# Minibinder mutants against a DUF4142 domain-containing protein

The target is a DUF4142 domain-containing protein from a Burkholderiales bacterium, and the binder is a minibinder.

Target sequence: MKLKHIALVAALMSGGILTATPINAADNVDKAAMRQAGGQVAEQDKKFALEAGKIGMAEVAAGKQAAEKGTAPVKEFGQHMVQDHGMANKKLMQIAEDKGIQLPQQVDKKHQKIMDKMADMSGANFDKEYLDAQVKDHKKAIKVFEKQAEDGKDPALKQFAAETLPTLQEHLKMAQDLRKKMAKA

Starting binder sequence: MRTPEELKAEFLKALGDPRPENISRAVRLFREYRRAAEATGADPSSVDEARREYRRGMERFREAEEAAQ

Predicted starting complex, target first:
Amino acid sequence: MKLKHIALVAALMSGGILTATPINAADNVDKAAMRQAGGQVAEQDKKFALEAGKIGMAEVAAGKQAAEKGTAPVKEFGQHMVQDHGMANKKLMQIAEDKGIQLPQQVDKKHQKIMDKMADMSGANFDKEYLDAQVKDHKKAIKVFEKQAEDGKDPALKQFAAETLPTLQEHLKMAQDLRKKMAKA
Amino acid sequence: MRTPEELKAEFLKALGDPRPENISRAVRLFREYRRAAEATGADPSSVDEARREYRRGMERFREAEEAAQ
């Protein structure tokens, strides 16, 4: 399990470098292929896929950090985040491939800076900062996914967004409950 | 207006008919369910069960969509 997780993260990081270079050259061909794949992808659907990809990469990276640096309950929560968001990311990658959408292959600079700051934290301070971010980020993700599920045009991306909502709500509740427990301690 | 129980029945009904517009309807009703459950202080276990029912319904919806492809 650990070695397979490391390999998946490394492949995503490597893939980001490769996919960034030829996007413009493939754009016209990708539109034709999307039509042949039985679906049309509006700009709002592409925007959702890109945003969901960024969210998913950041959540896996942050969850791995929590699994290493958190107290026992936050380590468990972080492992849960890696598993659930890893599975969601795999589904999104399959949909994006089928529709010719190039997903981001790197954690964005803002999230990397946050992770670098939290790498210097330990114990209760790490836990508090991580859980505060998890509550905030999942509230935002739920709104993004609800909007796609309600207003998206692409059936596969609508379905993906709608299917993922209960998982995001479970994560939000878990993070809120853990934060309450630690505030009382 | 509608109770959490009524809203749950509605989103499950929408999920039972695999047409694309029913995804949007189910998601709106699920959000309304969550808001009503919070406002009325619904038992946490009943909210957890509603979420599981939504998940199962959405999975069946996806499977029906894939079978039609």

Everything below is computed, not measured: a structure prediction model supplies the structures, and its interface score, not an assay, decides whether a mutant counts as better, worse or the same.

Mutant 1. This mutant combines p.Arg51His + p.Met58Ile. Computed for p.Arg51His + p.Met58Ile: tighter binding to the target, so it becomes the best design so far. Both positions are on binder helix 3. Arg51 lies against target Pro166 and Glu170; His51 keeps both contacts, reaches Gln169 and adds a hydrogen bond to Glu170. Met58 touches Ala162 and Glu163 and makes a backbone hydrogen bond to Gln159, whereas Ile58 keeps only Glu163. Binder Phe30 also gains contact with Leu165 and Pro166. The new polar contact at Glu170 may help, but the two replacements are not separated.

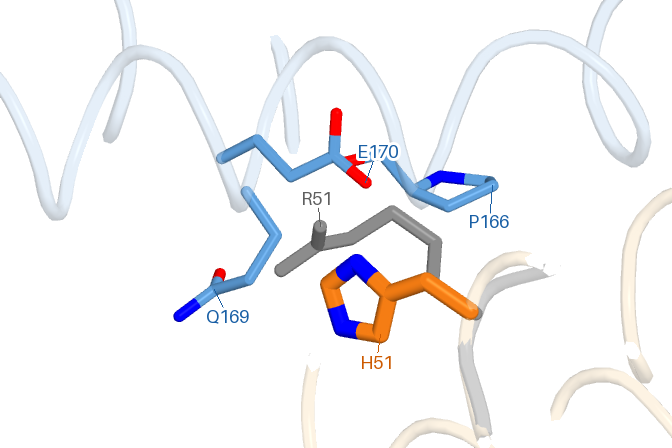
p.Arg51His beside target Pro166, Gln169 and Glu170, with the old side chain in gray, the new one in orange and the target in blue; the old binder is laid onto the new pose. In every panel, a dashed line is a polar contact in that particular model; the text counts only contacts that most of the models share.

Mutant 2. The replacements are p.Ile23Val + p.Ser24Asn + p.Glu66Tyr. There is reason to expect that this combination makes binding to the target much weaker, and it is dropped. On helix 2, Ile23 rests on target Lys158 and Ala162, while Ser24 hydrogen-bonds to the backbone of Glu150 and to Lys158. Glu66, on helix 3, has no steady target contact. The model does not place this mutant reliably, so its new contacts cannot be read. The smaller Val23 may cover less of the target, but the loss cannot be assigned to one position.

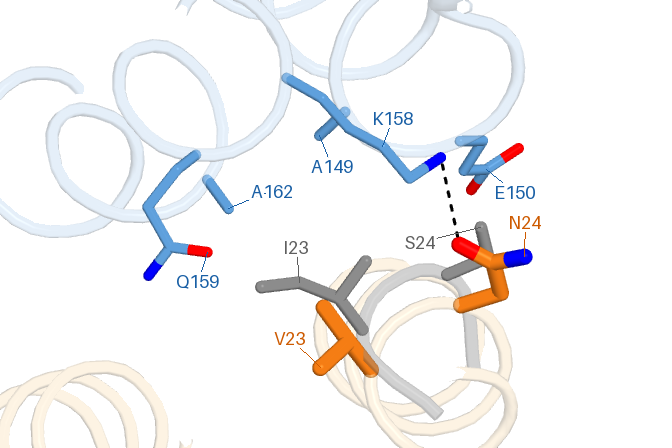
p.Ile23Val and p.Ser24Asn, with target Ala149, Glu150, Lys158, Gln159 and Ala162.

Mutant 3. The single replacement is p.Arg34Asn, on helix 2. The mutant has been scored against the best design so far, and its predicted binding is judged better; it is carried forward. Arg34 forms a salt bridge with target Glu146 and both touches and hydrogen-bonds to Gln169. Asn34 keeps only the packing on Gln169. Elsewhere, binder Val27 gains contact with Leu165 and the backbone of Ile58 regains its hydrogen bond to Gln159, while binder Glu65 loses one to that same residue. The contacts do not clearly explain why giving up a salt bridge should help.

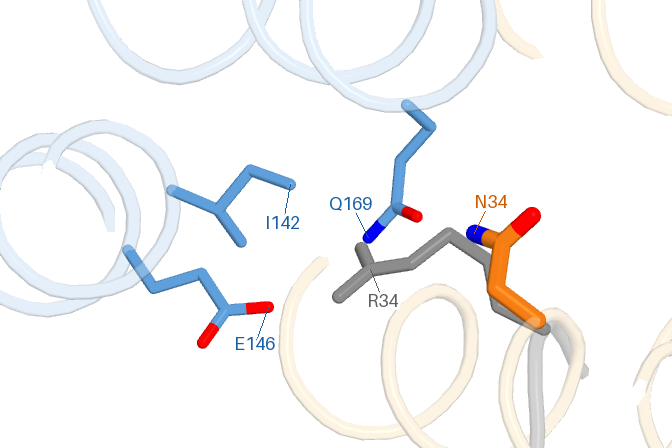
p.Arg34Asn, with target Ile142, Glu146 and Gln169.

Mutant 4. Here p.Phe30Leu + p.Arg55Gly are made together. Computed for p.Phe30Leu + p.Arg55Gly: far weaker binding to the target, and the best design so far stays in place. Phe30, on helix 2, lies against target Leu165 and Pro166, which Leu30 only grazes. Arg55, on helix 3, packs on Pro166, hydrogen-bonds to Thr167 and forms a salt bridge with Glu170; Gly55 has no side chain to do any of this. Losing a positive charge opposite Glu170 is a likely part of the cost, though the smaller Leu30 may contribute too.

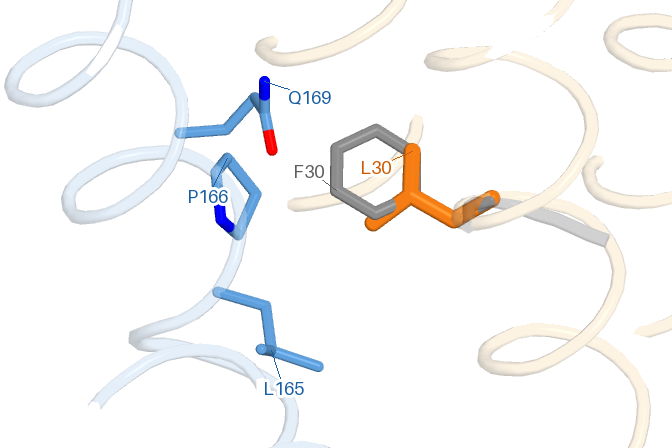
p.Phe30Leu, with target Leu165, Pro166 and Gln169.

Mutant 5. Three helix 2 positions change: p.Val27His + p.Arg28Tyr + p.Arg31Phe. There is reason to expect that the trio makes binding to the target much weaker, so it is not kept. Val27 sits among target Glu146, Ala149, Glu150, Ala162 and Leu165; His27 touches only Ala162 and Glu163. Tyr28 makes more contacts than Arg28, including a hydrogen bond to Glu150. Phe31 gains Ile142, Leu165 and Gln169 but loses Arg31's salt bridges to Glu146 and Glu150. The binder also settles in a different pose. A polar His may suit this partly greasy spot poorly, but no single replacement can be blamed.

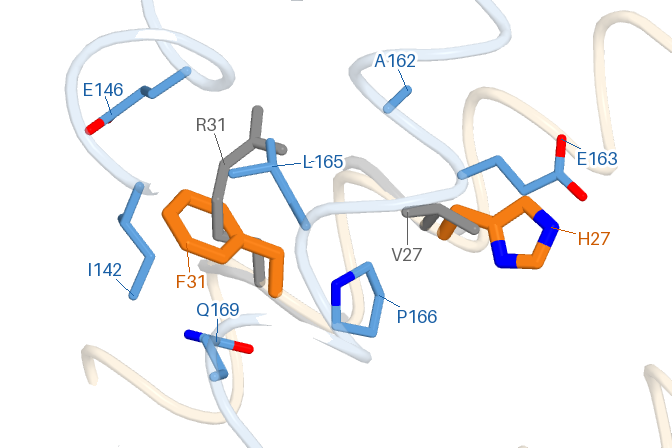
p.Val27His and p.Arg31Phe, with target Ile142, Glu146, Ala162, Glu163, Leu165, Pro166 and Gln169, and the old binder laid onto the new pose.

Mutant 6. The pair is p.Arg28Lys + p.Arg55Asn. Scored against the best design so far, its predicted binding is judged worse, and it is set aside. At position 28, Lys keeps Arg's contact with target Glu150. At position 55, Asn still touches Pro166 but loses the hydrogen bond to Thr167 and the salt bridge with Glu170. The short, uncharged Asn cannot replace that charge pairing, which probably matters here, although the pair alone does not prove it.

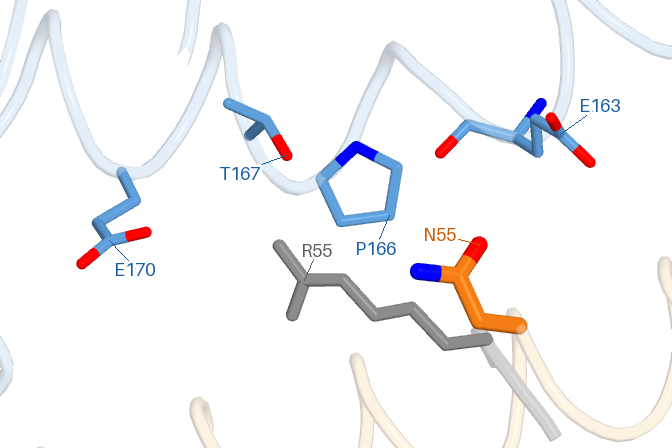
p.Arg55Asn, with target Glu163, Pro166, Thr167 and Glu170.

Mutant 7. Two helix 2 replacements, p.Ser24Glu + p.Phe30Leu, are combined. Computed for p.Ser24Glu + p.Phe30Leu: far weaker binding to the target, and the mutant is discarded. Ser24's hydrogen bonds to the Glu150 backbone and to Lys158 disappear; Glu24 merely rests against Glu150. Leu30 keeps Pro166 but loses Leu165. Nearby, binder Arg28 and Arg31 lose packing contacts, and Arg55 loses its hydrogen bond to Thr167. Placing a negative side chain beside target Glu150 is probably unfavorable, but Leu30 may share the cost.

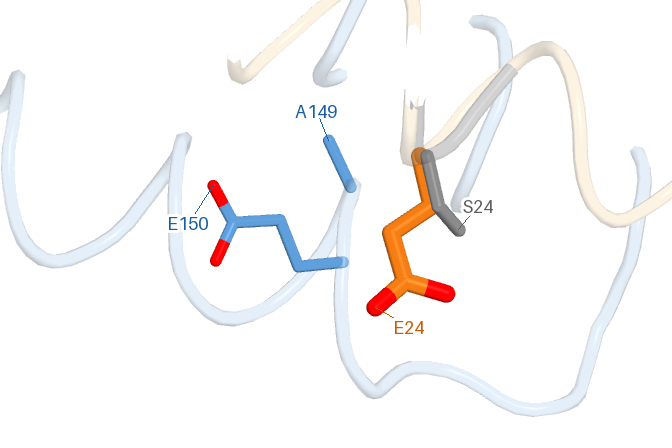
p.Ser24Glu, with target Ala149 and Glu150, and the old binder laid onto the new pose.

Mutant 8. On helix 3, p.Tyr54Leu + p.Arg55Asn are made together. There is reason to expect that they make binding to the target much weaker, and the best design so far is unchanged. Tyr54 packs on target Ala162 and Pro166 and hydrogen-bonds to the backbone of Ala162. Arg55 holds Pro166, Thr167 and Glu170. The mutant's placement is too uncertain to say what Leu54 and Asn55 touch. Leu54 cannot make the side-chain hydrogen bond and Asn55 carries no positive charge, so either could contribute.

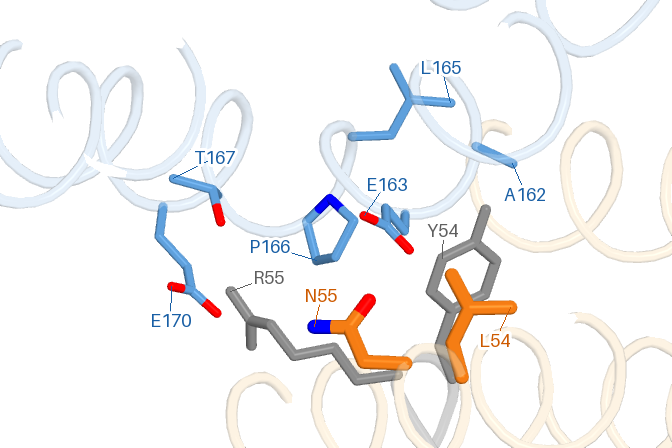
p.Tyr54Leu and p.Arg55Asn, with target Ala162, Glu163, Leu165, Pro166, Thr167 and Glu170, and the mutant laid onto the earlier design's pose.

Mutant 9. The helix 3 replacements are p.Arg55Asn + p.Phe61Glu + p.Glu65Asp. Scored against the best design so far, the mutant's predicted binding is judged far worse, and it goes no further. Arg55 is the only one of the three with substantial contacts beforehand, at target Pro166, Thr167 and Glu170. Phe61 just reaches Gln159, and Glu65 just reaches Pro155. The model again gives no dependable placement, so the new contacts stay unknown. Losing the charge at position 55 is a plausible contributor, but the other two replacements cannot be excluded.

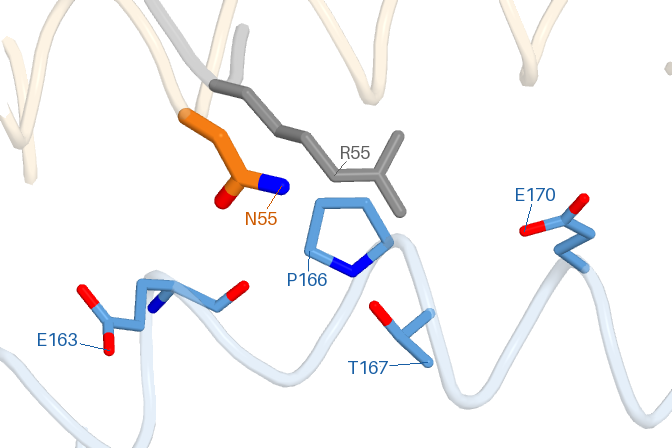
p.Arg55Asn in the triple mutant, with target Glu163, Pro166, Thr167 and Glu170.

Mutant 10. The single replacement is p.Glu59Asp, on helix 3. Computed for p.Glu59Asp: essentially unaltered binding to the target, so the best design so far is kept. Glu59 lies close to target Glu163, a residue of the same charge, and Asp59 does too. The replacement shortens the side chain without removing its negative charge, which fits the lack of change.

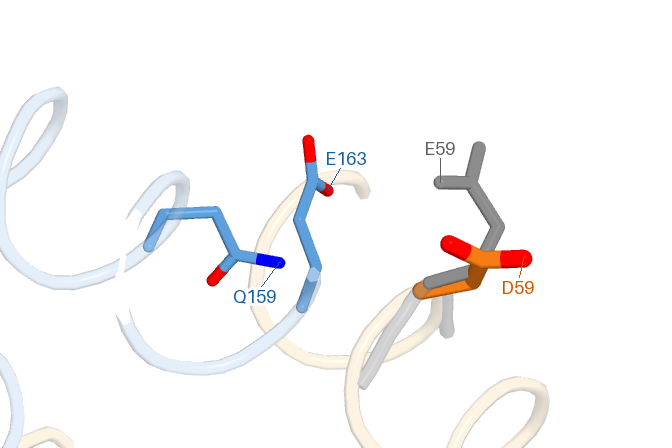
p.Glu59Asp, with target Gln159 and Glu163.

Mutant 11. This mutant carries p.Arg28Lys alone, on helix 2. There is reason to expect that p.Arg28Lys makes binding to the target neither stronger nor weaker, and it is not adopted. Arg28 packs on target Glu150, and so does Lys28. Both side chains are long and positively charged, a sensible match for an acidic neighbor. Compared with mutant 6, this result points to Asn55, rather than Lys28, as the main source of that pair's predicted loss.

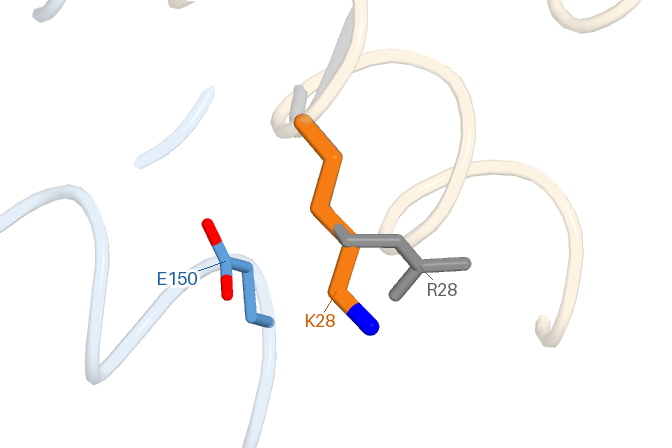
p.Arg28Lys, with target Glu150.

Mutant 12. Position 55 on helix 3 changes alone, through p.Arg55Gln. The mutant has been scored against the best design so far, and its predicted binding is judged worse; the replacement is rejected. Arg55's contacts with target Pro166, Thr167 and Glu170 all go. Gln55 instead hydrogen-bonds to the backbone of Glu163, and binder His51 loses its hydrogen bond to Glu170. Gln is fairly long and polar but uncharged, so the missing charge pairing with Glu170 is the likeliest reason.

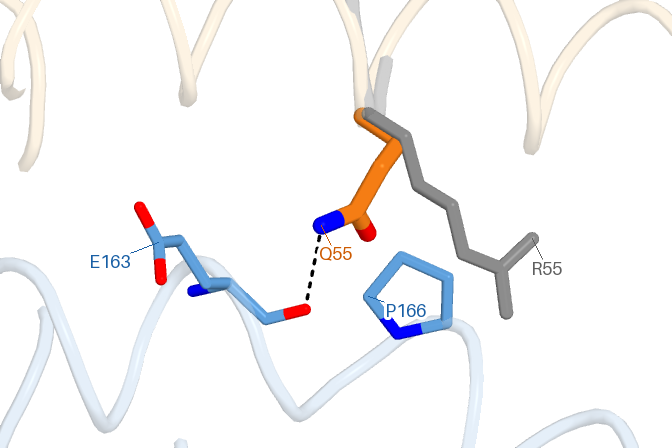
p.Arg55Gln, with target Glu163 and Pro166, and the old binder laid onto the new pose.

Mutant 13. The single replacement is p.Arg31Gln, on helix 2. Computed for p.Arg31Gln: about the same binding to the target, and the best design so far remains. Arg31 packs on target Glu146 and forms salt bridges with Glu146 and Glu150. Gln31 loses the salt bridges but keeps packing on Glu146, touches Leu165 and hydrogen-bonds to Gln169. Binder Val27 loses its contact with Leu165. The new polar contact may offset the lost charge pairing.

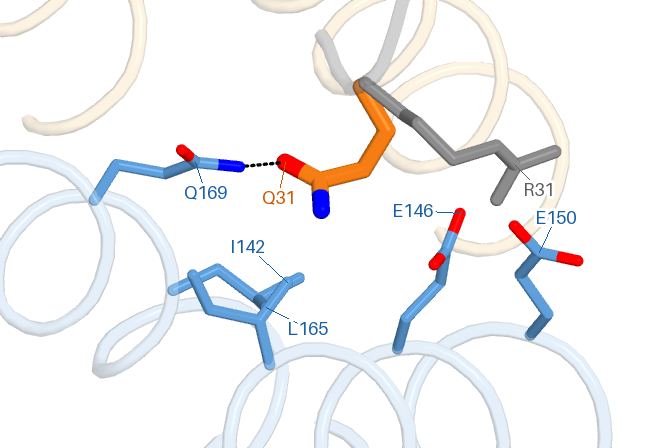
p.Arg31Gln, with target Ile142, Glu146, Glu150, Leu165 and Gln169.

Mutant 14. Two helix 3 positions change in p.His51Asp + p.Tyr54Phe. There is reason to expect that the pair makes binding to the target much weaker, and it is left out. Asp51 still packs on target Pro166 and forms a salt bridge with Lys173, but loses His51's hydrogen bond to Glu170. Phe54 keeps Pro166 and loses both the packing on Ala162 and the hydrogen bond to its backbone. Binder Arg55 loses its salt bridge with Glu170. Asp51 puts a negative charge near Glu170, a likely penalty, but Phe54 is not tested separately.

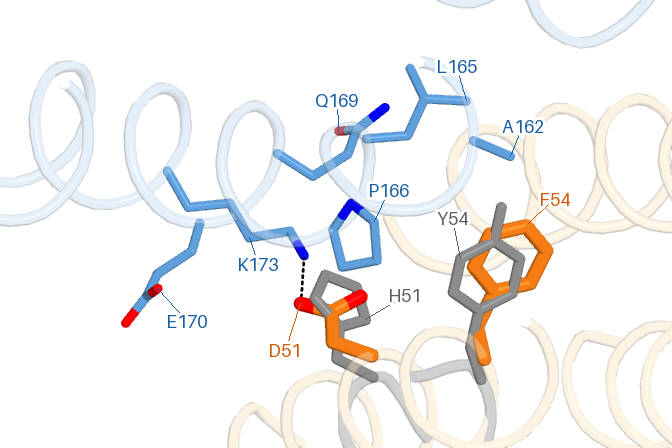
p.His51Asp and p.Tyr54Phe, with target Ala162, Leu165, Pro166, Gln169, Glu170 and Lys173.

Mutant 15. The combination is p.Ile23Phe + p.His51Met + p.Tyr54Phe. Scored against the best design so far, its predicted binding is judged better, and all three replacements are carried forward. Phe23 extends Ile23's contact with target Lys158 to Gln159 and Ala162. Met51 gives up a hydrogen bond to Glu170 but packs on Pro166, Gln169 and Glu170. Phe54 keeps only Pro166, and binder Val27 loses Ala162 and Leu165. The larger, aromatic Phe23 may supply part of the gain, though the share of each replacement is unknown.

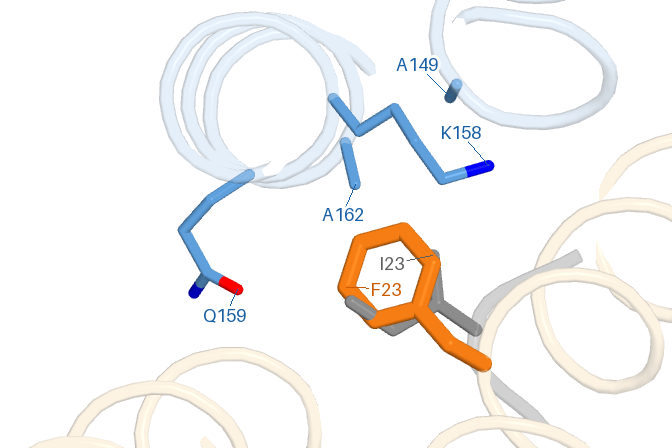
p.Ile23Phe, with target Ala149, Lys158, Gln159 and Ala162.

Mutant 16. Three helix 2 replacements are made: p.Phe30Leu + p.Asn34Met + p.Arg35His. Computed for this trio: far weaker binding to the target, so it is not carried forward. Phe30 packs on target Leu165 and Pro166, Asn34 rests on Gln169, and Arg35 makes only a marginal contact with Glu146. No trustworthy placement emerges for the mutant, leaving its contacts unreadable. Leu30 is smaller than Phe and not aromatic, which may cost contact, but the three effects are not separated.

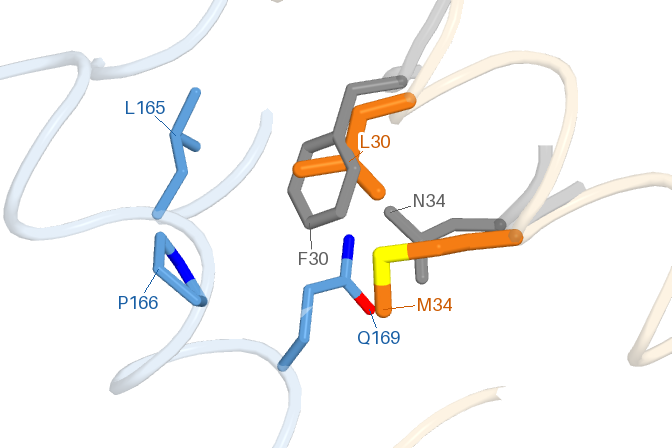
p.Phe30Leu and p.Asn34Met, with target Leu165, Pro166 and Gln169, and the mutant laid onto the earlier design's pose.

The overall best is mutant 15, which is predicted to bind far better than the starting design. It differs from the start by p.Ile23Phe + p.Arg34Asn + p.Arg51Met + p.Tyr54Phe + p.Met58Ile.

Final binder sequence: MRTPEELKAEFLKALGDPRPENFSRAVRLFREYNRAAEATGADPSSVDEAMREFRRGIERFREAEEAAQ

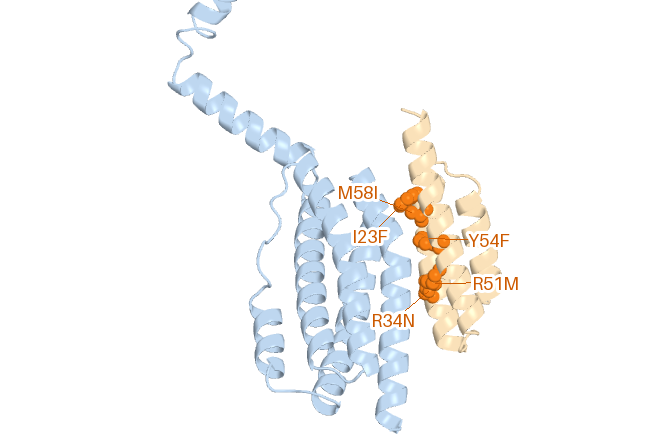
The whole final complex, with the target in pale blue, the binder in pale orange and the side chains that differ from the start as orange spheres.

What this target wants from a binder

The predictions favor two binder helices that set hydrophobic side chains against target Ala162, Leu165 and Pro166 and positive ones against its acidic residues. The clearest lesson is at position 55: keep Arg, which meets Pro166, Thr167 and Glu170. Gln alone is predicted to be worse, and every mutant with Asn or Gly there also loses ground. Position 28 needs a positive side chain less strictly defined, since Lys serves as well as Arg beside Glu150. Position 31 tolerates Gln, so its salt bridges look dispensable. Arg62 pairs with Glu163 in the final model but is never varied.

Among the hydrophobic positions, Phe at 30 looks worth keeping, because all three mutants with Leu are predicted to be far worse, though always with other replacements present. Phe at 23, Met at 51 and Phe at 54 work as a set; their separate merits are unknown. Val27 and Ile58 also belong to the final interface, but neither is tested alone. Position 34 favors Asn over Arg, for reasons the contacts leave open.

The predictions advise against adding negative charge near Glu150 or Glu170, as with Glu24 and Asp51, though both cases include a second replacement. Ser24, with its hydrogen bonds to Lys158 and the Glu150 backbone, is the safer choice at its position.